A minibinder for a Prolixibacteraceae lipid-binding protein

The starting design was a 66-residue minibinder of three helices, with its third helix lying across strands and loops of the target, a lipid-binding protein from Prolixibacteraceae. All structures here were computer models, and all binding effects were predicted from them rather than measured.

Target sequence: MKKYLIYILAFVSIILTSCDEKEDYEQINSQVVDAAGEWWIKFSKTDYETGYFKVLTFNTADDVATEMWISDDGNWKDITFKCPVNISDLTFGGSGLDDINSDVTITVSNGMIEPDAGLSTTGNVTDKISFEISFSDEPGVTYQAIGTRKTGFIEDEH

Starting design: QSEEYRKNYKKFLEQKKELLKLKDDDSVSKEELKKAAELLIKFFEYNFPGDYYKVNYYELYYFLYE

A model of the two together, with the target as the first chain:
Amino acid sequence: MKKYLIYILAFVSIILTSCDEKEDYEQINSQVVDAAGEWWIKFSKTDYETGYFKVLTFNTADDVATEMWISDDGNWKDITFKCPVNISDLTFGGSGLDDINSDVTITVSNGMIEPDAGLSTTGNVTDKISFEISFSDEPGVTYQAIGTRKTGFIEDEH
Amino acid sequence: QSEEYRKNYKKFLEQKKELLKLKDDDSVSKEELKKAAELLIKFFEYNFPGDYYKVNYYELYYFLYE
Repeated sequence: MKKYLIYILAFVSIILTSCDEKEDYEQINSQVVDAAGEWWIKFSKTDYETGYFKVLTFNTADDVATEMWISDDGNWKDITFKCPVNISDLTFGGSGLDDINSDVTITVSNGMIEPDAGLSTTGNVTDKISFEISFSDEPGVTYQAIGTRKTGFIEDEH
Repeated sequence: QSEEYRKNYKKFLEQKKELLKLKDDDSVSKEELKKAAELLIKFFEYNFPGDYYKVNYYELYYFLYE
């Protein structure tokens, strides 16, 4: 019974448009909403610098204020891992974090989000993100990650 | 148009909440949960094209790894 109910409700949600009554719009606010987003990030180290890659930060299914997913969506190294976050000061980081796409463990250091501290491609004020990241299969190598939150305007895309 | 948008958004949120609660329910297979999640993602993409970032639904791809 539950299996059919879930499947039927998902299908009905896709197919049927209900007649609408006036309802208040309520934005989704995960416990990590202030750290969640889509970012344009450059990764760099000595004699190495990428262009901007889209990177995602988002809540876990448990939706707790102490962790978030970080994923490059396959744009750089194909990494996706859970990372400790402190929403009260917008910092994040941890060591020995498991990548779900490999046997590599990841260390993130000095992660922070600074509201209104970045500029988009066309000069719109947006949030800045920065962190250091290292990988268990590249011992002694640390990448700097610096970027800005996507604004959603087409002229600001990379 | 905007009222239909809000109703569909509320429906998305309710369905997501119910789906994620079932991740620990042994009576529902992980394959069925994955298929339901894929349908719910398609519902979001159809009803909210270009107006929402993937972060609004990205946990639906990864909740089975948790």

Along that third helix, the binder's Val55, Tyr58 and Tyr62 gathered around target Phe58, while its last residue, Glu66, met target Thr60, Ala61 and Trp69. The first helix rested against target Tyr25 and Ile28, and the second touched the target's N-terminal stretch.

1. When introduced into this binder, leucine 19 to tryptophan impaired predicted binding. Leu19, in the first helix, had made no steady contact with the target, and the mutant could not be placed reliably, so the contacts offered no explanation. The starting design remained the baseline.

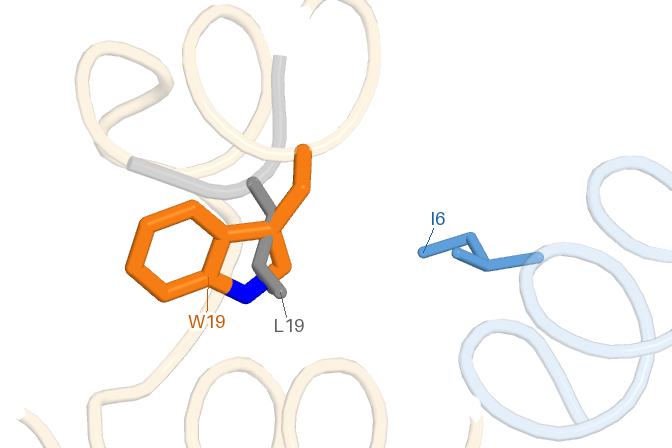
Leucine 19 to tryptophan with target Ile6, showing the old side chain in gray, the new one in orange and the target in blue. Dashes in these pictures mark polar contacts in a single prediction; the discussion ignores those that don't recur across predictions.

2. Per the model, glutamate 32 to tyrosine with glutamate 59 to arginine probably lowered affinity. Binder Glu32 had no regular partner, whereas Glu59, on the third helix, had hydrogen-bonded to target Asn59. A long arginine may have crowded that spot, but the pose was uncertain and neither mutation was tested alone. Both were dropped.

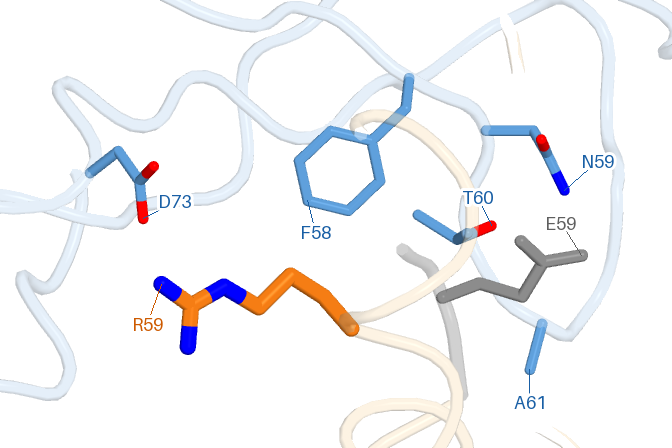
Glutamate 59 to arginine, laid onto the earlier pose, with target Phe58 through Ala61 and Asp73.

3. When tyrosine 52 to glutamine and glutamate 59 to serine were introduced into the baseline, predicted binding improved greatly. Position 52 gave up a faint contact with target Tyr25, and Ser59 traded the hydrogen bond to target Asn59 for packing against Thr60 and Ala61. The binder shifted, its Lys16 bonding to the backbone of target Ala61 and its Lys54 moving away from the target's own Lys54. A small, neutral serine may have let the helix settle against this loop, though the credit could not be divided. Both mutations entered the baseline.

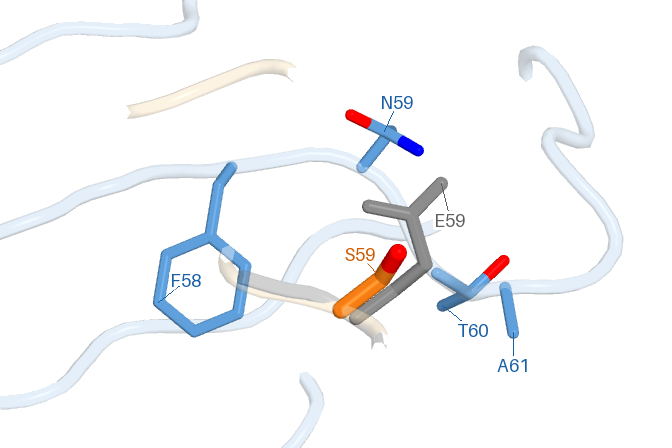
Glutamate 59 to serine with target Phe58, Asn59, Thr60 and Ala61.

4. With serine 27 to tryptophan and tyrosine 58 to valine, computed binding went down sharply. Binder Ser27 sat in a loop without a steady partner, but Tyr58 had lain against target Leu56 and Phe58 and hydrogen-bonded to Glu38. Valine lacks both the reach and the hydroxyl, a plausible cause, although this double mutant gave no dependable pose. Neither change was kept.

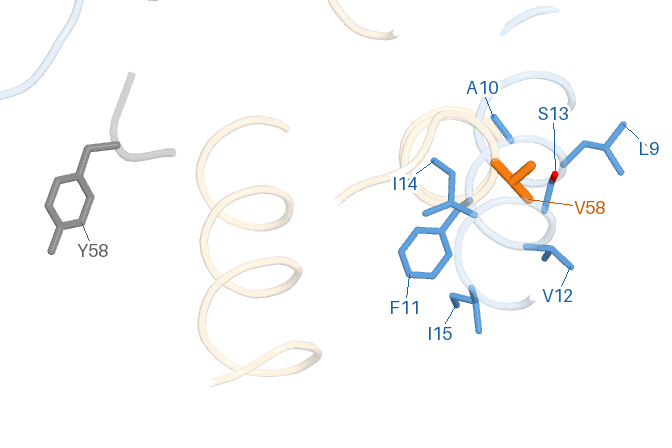
Tyrosine 58 to valine, laid onto the earlier pose, with target Leu9 through Ile15.

5. Introduced alone, lysine 54 to phenylalanine severely impaired predicted binding. The binder's lysine had only grazed target Glu38, and the new ring packed against Gly37 and Glu38. However, the binder moved, separating its Val55 from target Gly37 and breaking the bond from its Tyr58 to Glu38. The added packing apparently cost more than it supplied, and the lysine stayed.

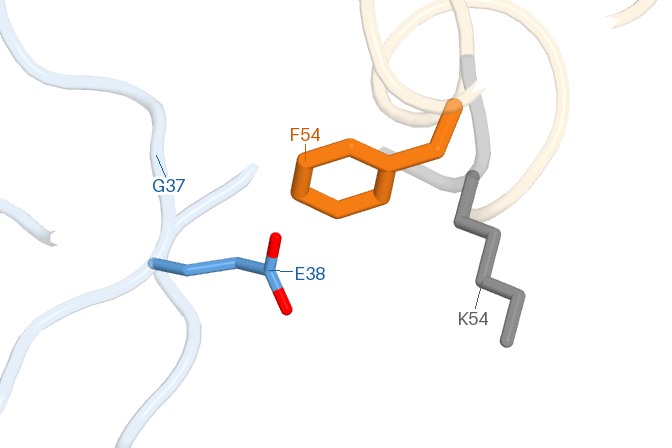
Lysine 54 to phenylalanine with target Gly37 and Glu38.

6. According to the model, glutamate 32 to tyrosine with glutamate 66 to asparagine probably lowered affinity a great deal. In this baseline, binder Glu32 formed a salt bridge with target Lys3. Binder Glu66 rested on target Thr60, Ala61 and Trp69, hydrogen-bonding to Trp69 and the Ala61 backbone. Losing either carboxylate could have mattered, and the mutant's placement was too uncertain to say which. The pair was discarded.

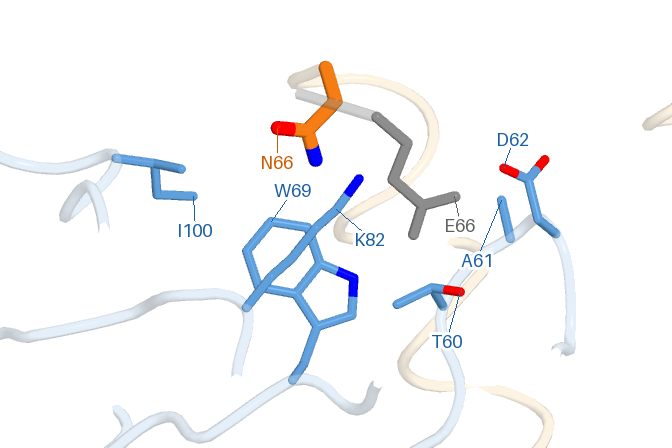
Glutamate 66 to asparagine with target Thr60, Ala61, Asp62 and Trp69.

7. When phenylalanine 43 to leucine and glutamate 66 to glutamine went into the baseline, modelled binding declined steeply. Phe43, on the second helix, had touched target Phe11 and Ile14. Glutamine keeps glutamate's length but replaces an acceptor oxygen with a donor group, which might have upset the bonds to target Ala61 and Trp69. No reliable pose emerged to test that idea, and neither mutation was retained.

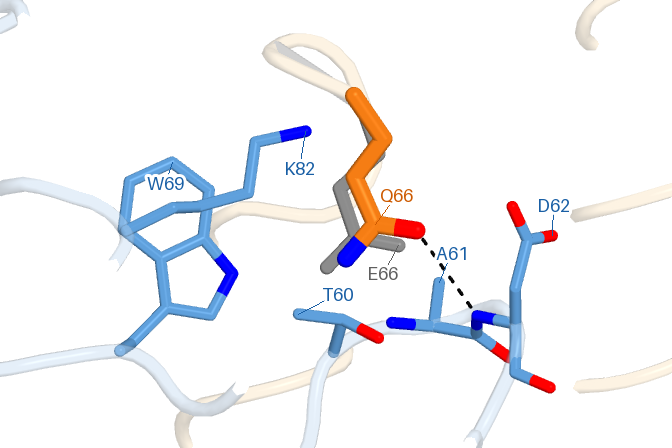
Glutamate 66 to glutamine with target Thr60, Ala61, Asp62, Trp69 and Lys82.

8. Making tyrosine 9 to glutamate and asparagine 56 to histidine sent predicted binding far down. Binder Tyr9 had leaned on target Ile28 and hydrogen-bonded to its backbone, while Asn56 brushed target Ile28 through Ser30 and Asn59. A charge beside the hydrophobic isoleucine, or a bulkier ring at 56, could have been responsible, but the mutant's position was unresolved. The baseline stood.

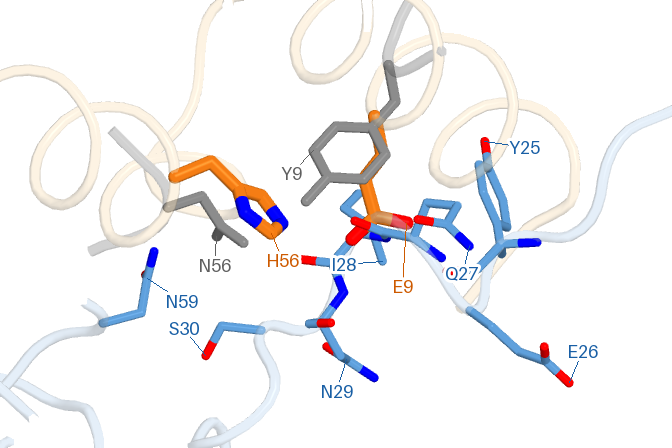
Tyrosine 9 to glutamate and asparagine 56 to histidine, laid onto the earlier pose, with target Tyr25 through Ser30 and Asn59.

9. Introduced together, leucine 22 to glycine and phenylalanine 43 to aspartate had essentially no effect on predicted binding. Position 22 had no steady contact before or after. The pose shifted, and Asp43 gave up the packing against target Phe11 and Ile14. That packing therefore seemed dispensable, pointing tentatively to position 66 as the trouble in trial 7. The pair was not adopted.

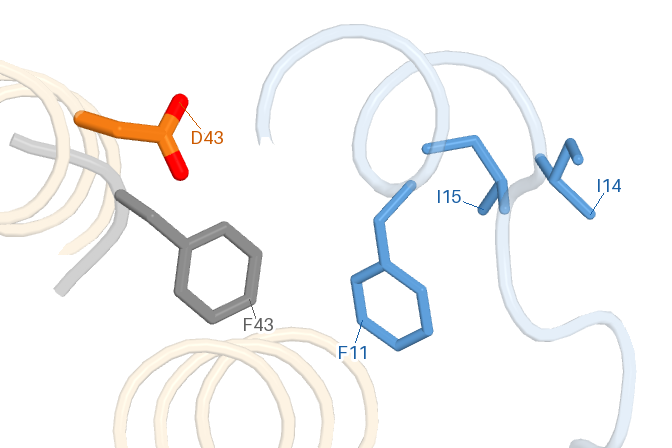
Phenylalanine 43 to aspartate with target Phe11, Ile14 and Ile15.

10. Per the model, aspartate 26 to proline with tyrosine 58 to histidine probably cut affinity substantially. Binder loop position 26 stayed out of steady contact. In a shifted pose, His58 still met target Leu56 and Phe58 but made no bond to Glu38, while binder Gln15 picked up target Phe11. The missing hydrogen bond was a likely cause, though proline may also have strained the loop. Both were left behind.

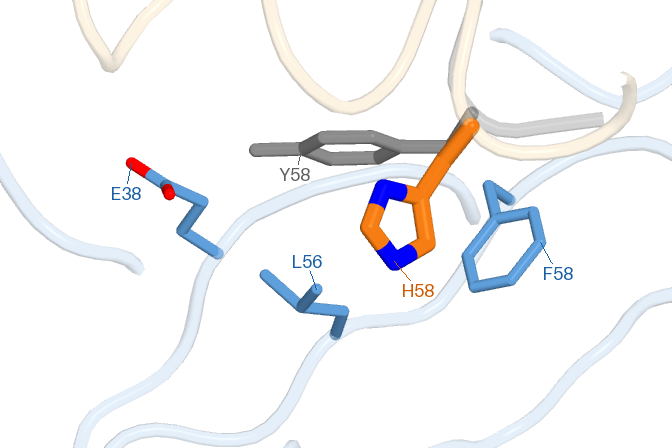
Tyrosine 58 to histidine with target Glu38, Leu56 and Phe58.

11. When phenylalanine 43 to valine and glutamate 66 to aspartate were introduced, predicted binding declined heavily. No trustworthy pose was found. Aspartate keeps the charge but is a carbon shorter, so it may have fallen short of target Ala61 and Trp69. Given trial 9, this seemed likelier than a penalty for losing binder Phe43. The baseline was unchanged.

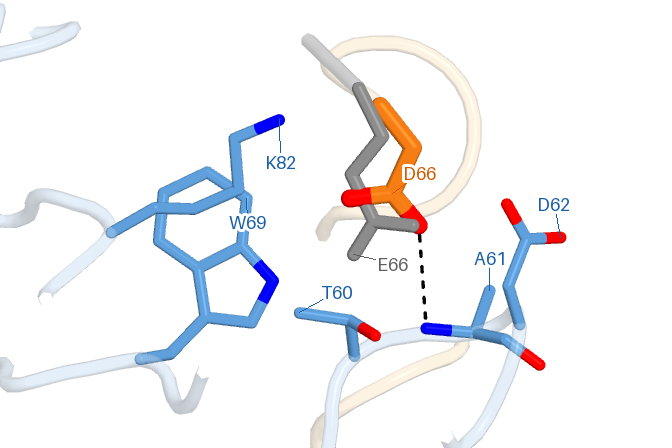
Glutamate 66 to aspartate with target Thr60, Ala61, Asp62, Trp69 and Lys82.

12. With tyrosine 5 to phenylalanine, computed binding went up markedly. The mutation removed only a hydroxyl from the first helix, and neither the baseline's tyrosine nor the new ring held a steady target contact. The binder repositioned and its Gln15 gained packing against target Phe11, but that contact had also appeared in trial 10, so the gain remained largely unexplained. Phe5 joined the baseline.

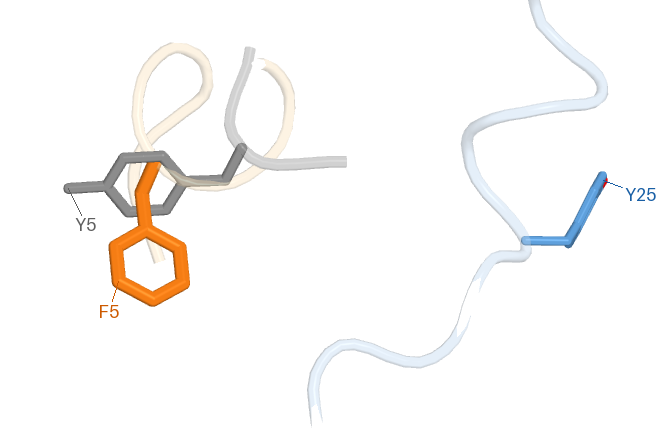
Tyrosine 5 to phenylalanine with target Tyr25.

13. When introduced into this binder, tyrosine 58 to asparagine greatly impaired predicted binding. Asn58 still touched target Phe58 but lost Leu56 and the hydrogen bond to Glu38. This trial isolated the position, and suggested that the site suited a ring broad enough to cover the hydrophobic residues, tipped with a hydroxyl that could reach the carboxylate. Tyrosine was retained.

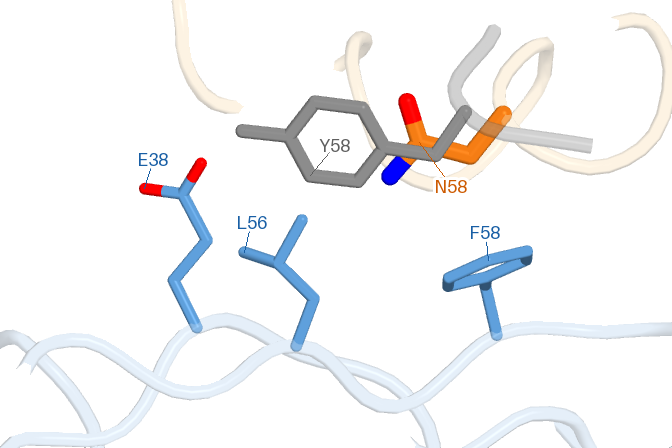
Tyrosine 58 to asparagine with target Glu38, Leu56 and Phe58.

14. By the model's estimate, lysine 7 to glutamate with lysine 23 to arginine probably boosted affinity. Position 7 lost a glancing contact with target Leu16, and as the pose shifted, binder Leu39 left target Leu9. Arg23 formed a salt bridge with target Asp62, where lysine had found no steady partner. Arginine's broad guanidinium group pairs well with carboxylates and may explain the gain, although it was not tested separately. Both mutations were carried forward.

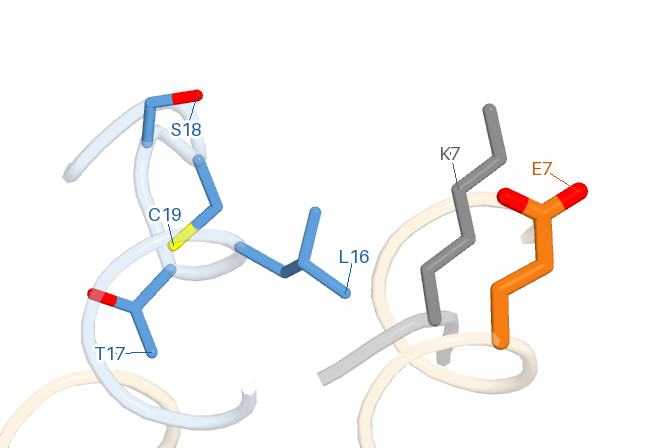
Lysine 7 to glutamate with target Leu16, Thr17, Ser18 and Cys19.

15. When lysine 54 to phenylalanine and valine 55 to glycine were put into the baseline, modelled binding declined sharply. Binder Val55 had nestled against target Gly37 and Phe58; glycine merely skimmed Phe58 and Asn59, and Phe54 found no lasting partner. The shifted binder gained contacts with target Glu38, Asn59 and Ala61, but its Phe5 and Phe44 lost the hold they had by then on target Ile28. Lost hydrophobic packing and a more flexible helix may both have contributed. Neither mutation was kept.

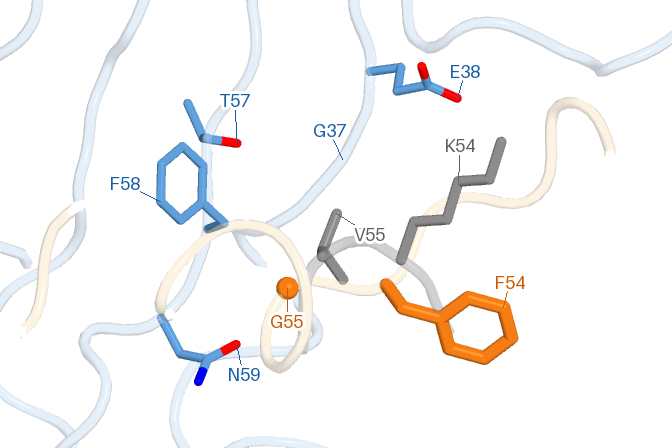
Valine 55 to glycine and lysine 54 to phenylalanine with target Gly37, Glu38 and Thr57 through Asn59.

16. With glutamine 1 to serine and phenylalanine 12 to tyrosine, predicted binding stayed roughly put. Position 1 still only brushed target Asp24, and position 12 remained unengaged. New contacts appeared from binder Ser2 to target Glu26, and from binder Asn47 and Pro49 to target Lys22, but apparently added little. The baseline stayed as it was.

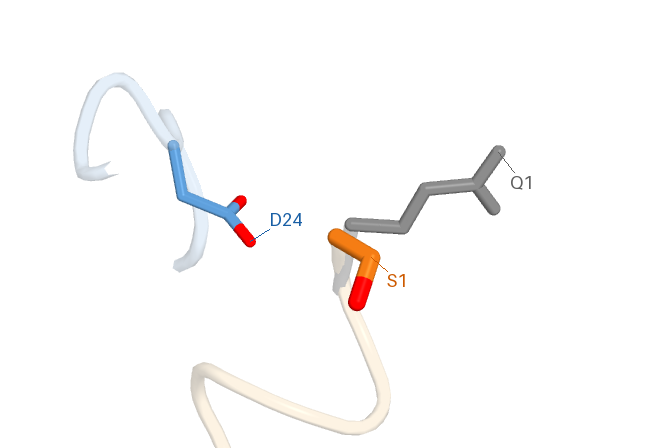
Glutamine 1 to serine with target Asp24.

17. Introduced as a pair, glutamine 15 to lysine and tyrosine 58 to asparagine strongly impaired computed binding. Neither residue at 15 held a steady contact, and Asn58 again kept target Phe58 while losing Leu56 and Glu38. New hydrogen bonds from binder Ser2 to target Glu26 and from binder Asn56 to the target's Ile28 backbone did not compensate. Trial 13 suggested that the asparagine was explanation enough, and both were dropped.

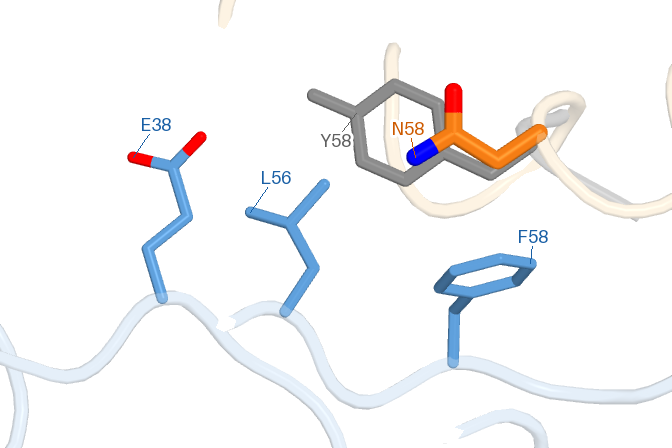
Tyrosine 58 to asparagine beside target Glu38, Leu56 and Phe58.

18. Per the model, lysine 54 to phenylalanine, alone on the updated baseline, probably lowered affinity by a wide margin. Lysine's light touch on target Glu38 became packing against Glu38 and Leu56, and the shifted binder gained contacts with target Ser18, Lys22 and Ile28. As in trial 5, however, binder Tyr58 lost its bond to Glu38, suggesting that the ring disturbed a more valuable neighbour. The mutation was not adopted.

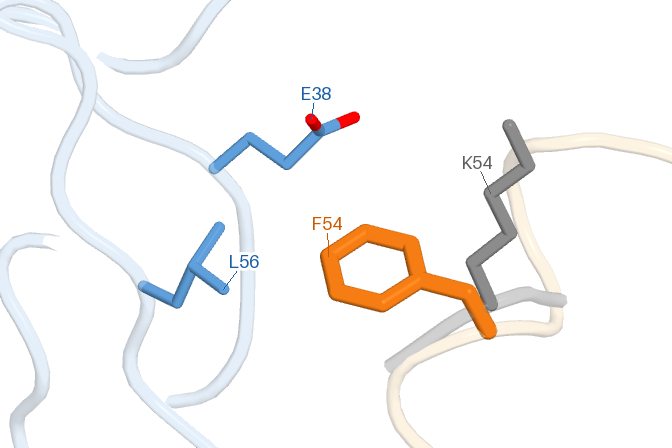
Lysine 54 to phenylalanine with target Glu38 and Leu56.

The best design was the baseline from trial 14, which had a confidently modelled interface and was predicted to bind far better than the start. It carried tyrosine 5 to phenylalanine, lysine 7 to glutamate, lysine 23 to arginine, tyrosine 52 to glutamine and glutamate 59 to serine.

Final design: QSEEFRENYKKFLEQKKELLKLRDDDSVSKEELKKAAELLIKFFEYNFPGDQYKVNYYSLYYFLYE

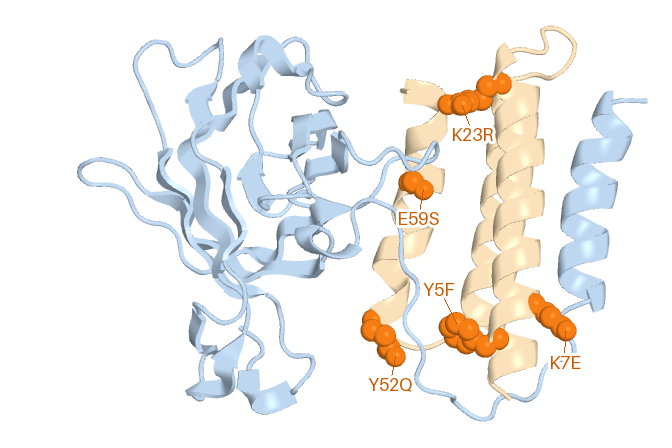
The final complex, with the target in pale blue, the binder in pale orange and the side chains that differ from the start as orange spheres.

Overall, the predictions favored a binder anchored by its third helix, with Val55, Tyr58 and Tyr62 around target Phe58, and Tyr62 and Tyr65 against target Trp69 and Ile100. The clearest preferences there were for tyrosine at binder position 58, hydrogen-bonded to target Glu38, and for lysine over phenylalanine at 54. Paired mutations suggested a full-length glutamate at 66, despite the like charge of nearby target Asp62, along with a small residue at 59 and an arginine at 23 to meet that aspartate. Phenylalanine was favored at 5, and in the final model it joined binder Tyr9, Phe44, Phe48 and Tyr53 in an aromatic cluster around target Ile28.

The predictions argued against shortening the binder's Tyr58 or placing a bulky hydrophobic ring at 54. Less directly, they also disfavored shortening or neutralizing Glu66, stripping Val55 to glycine, and putting an acid at 9 or an arginine at 59. New contacts elsewhere did not make up for disturbing the third helix's fit around target Glu38 and Phe58.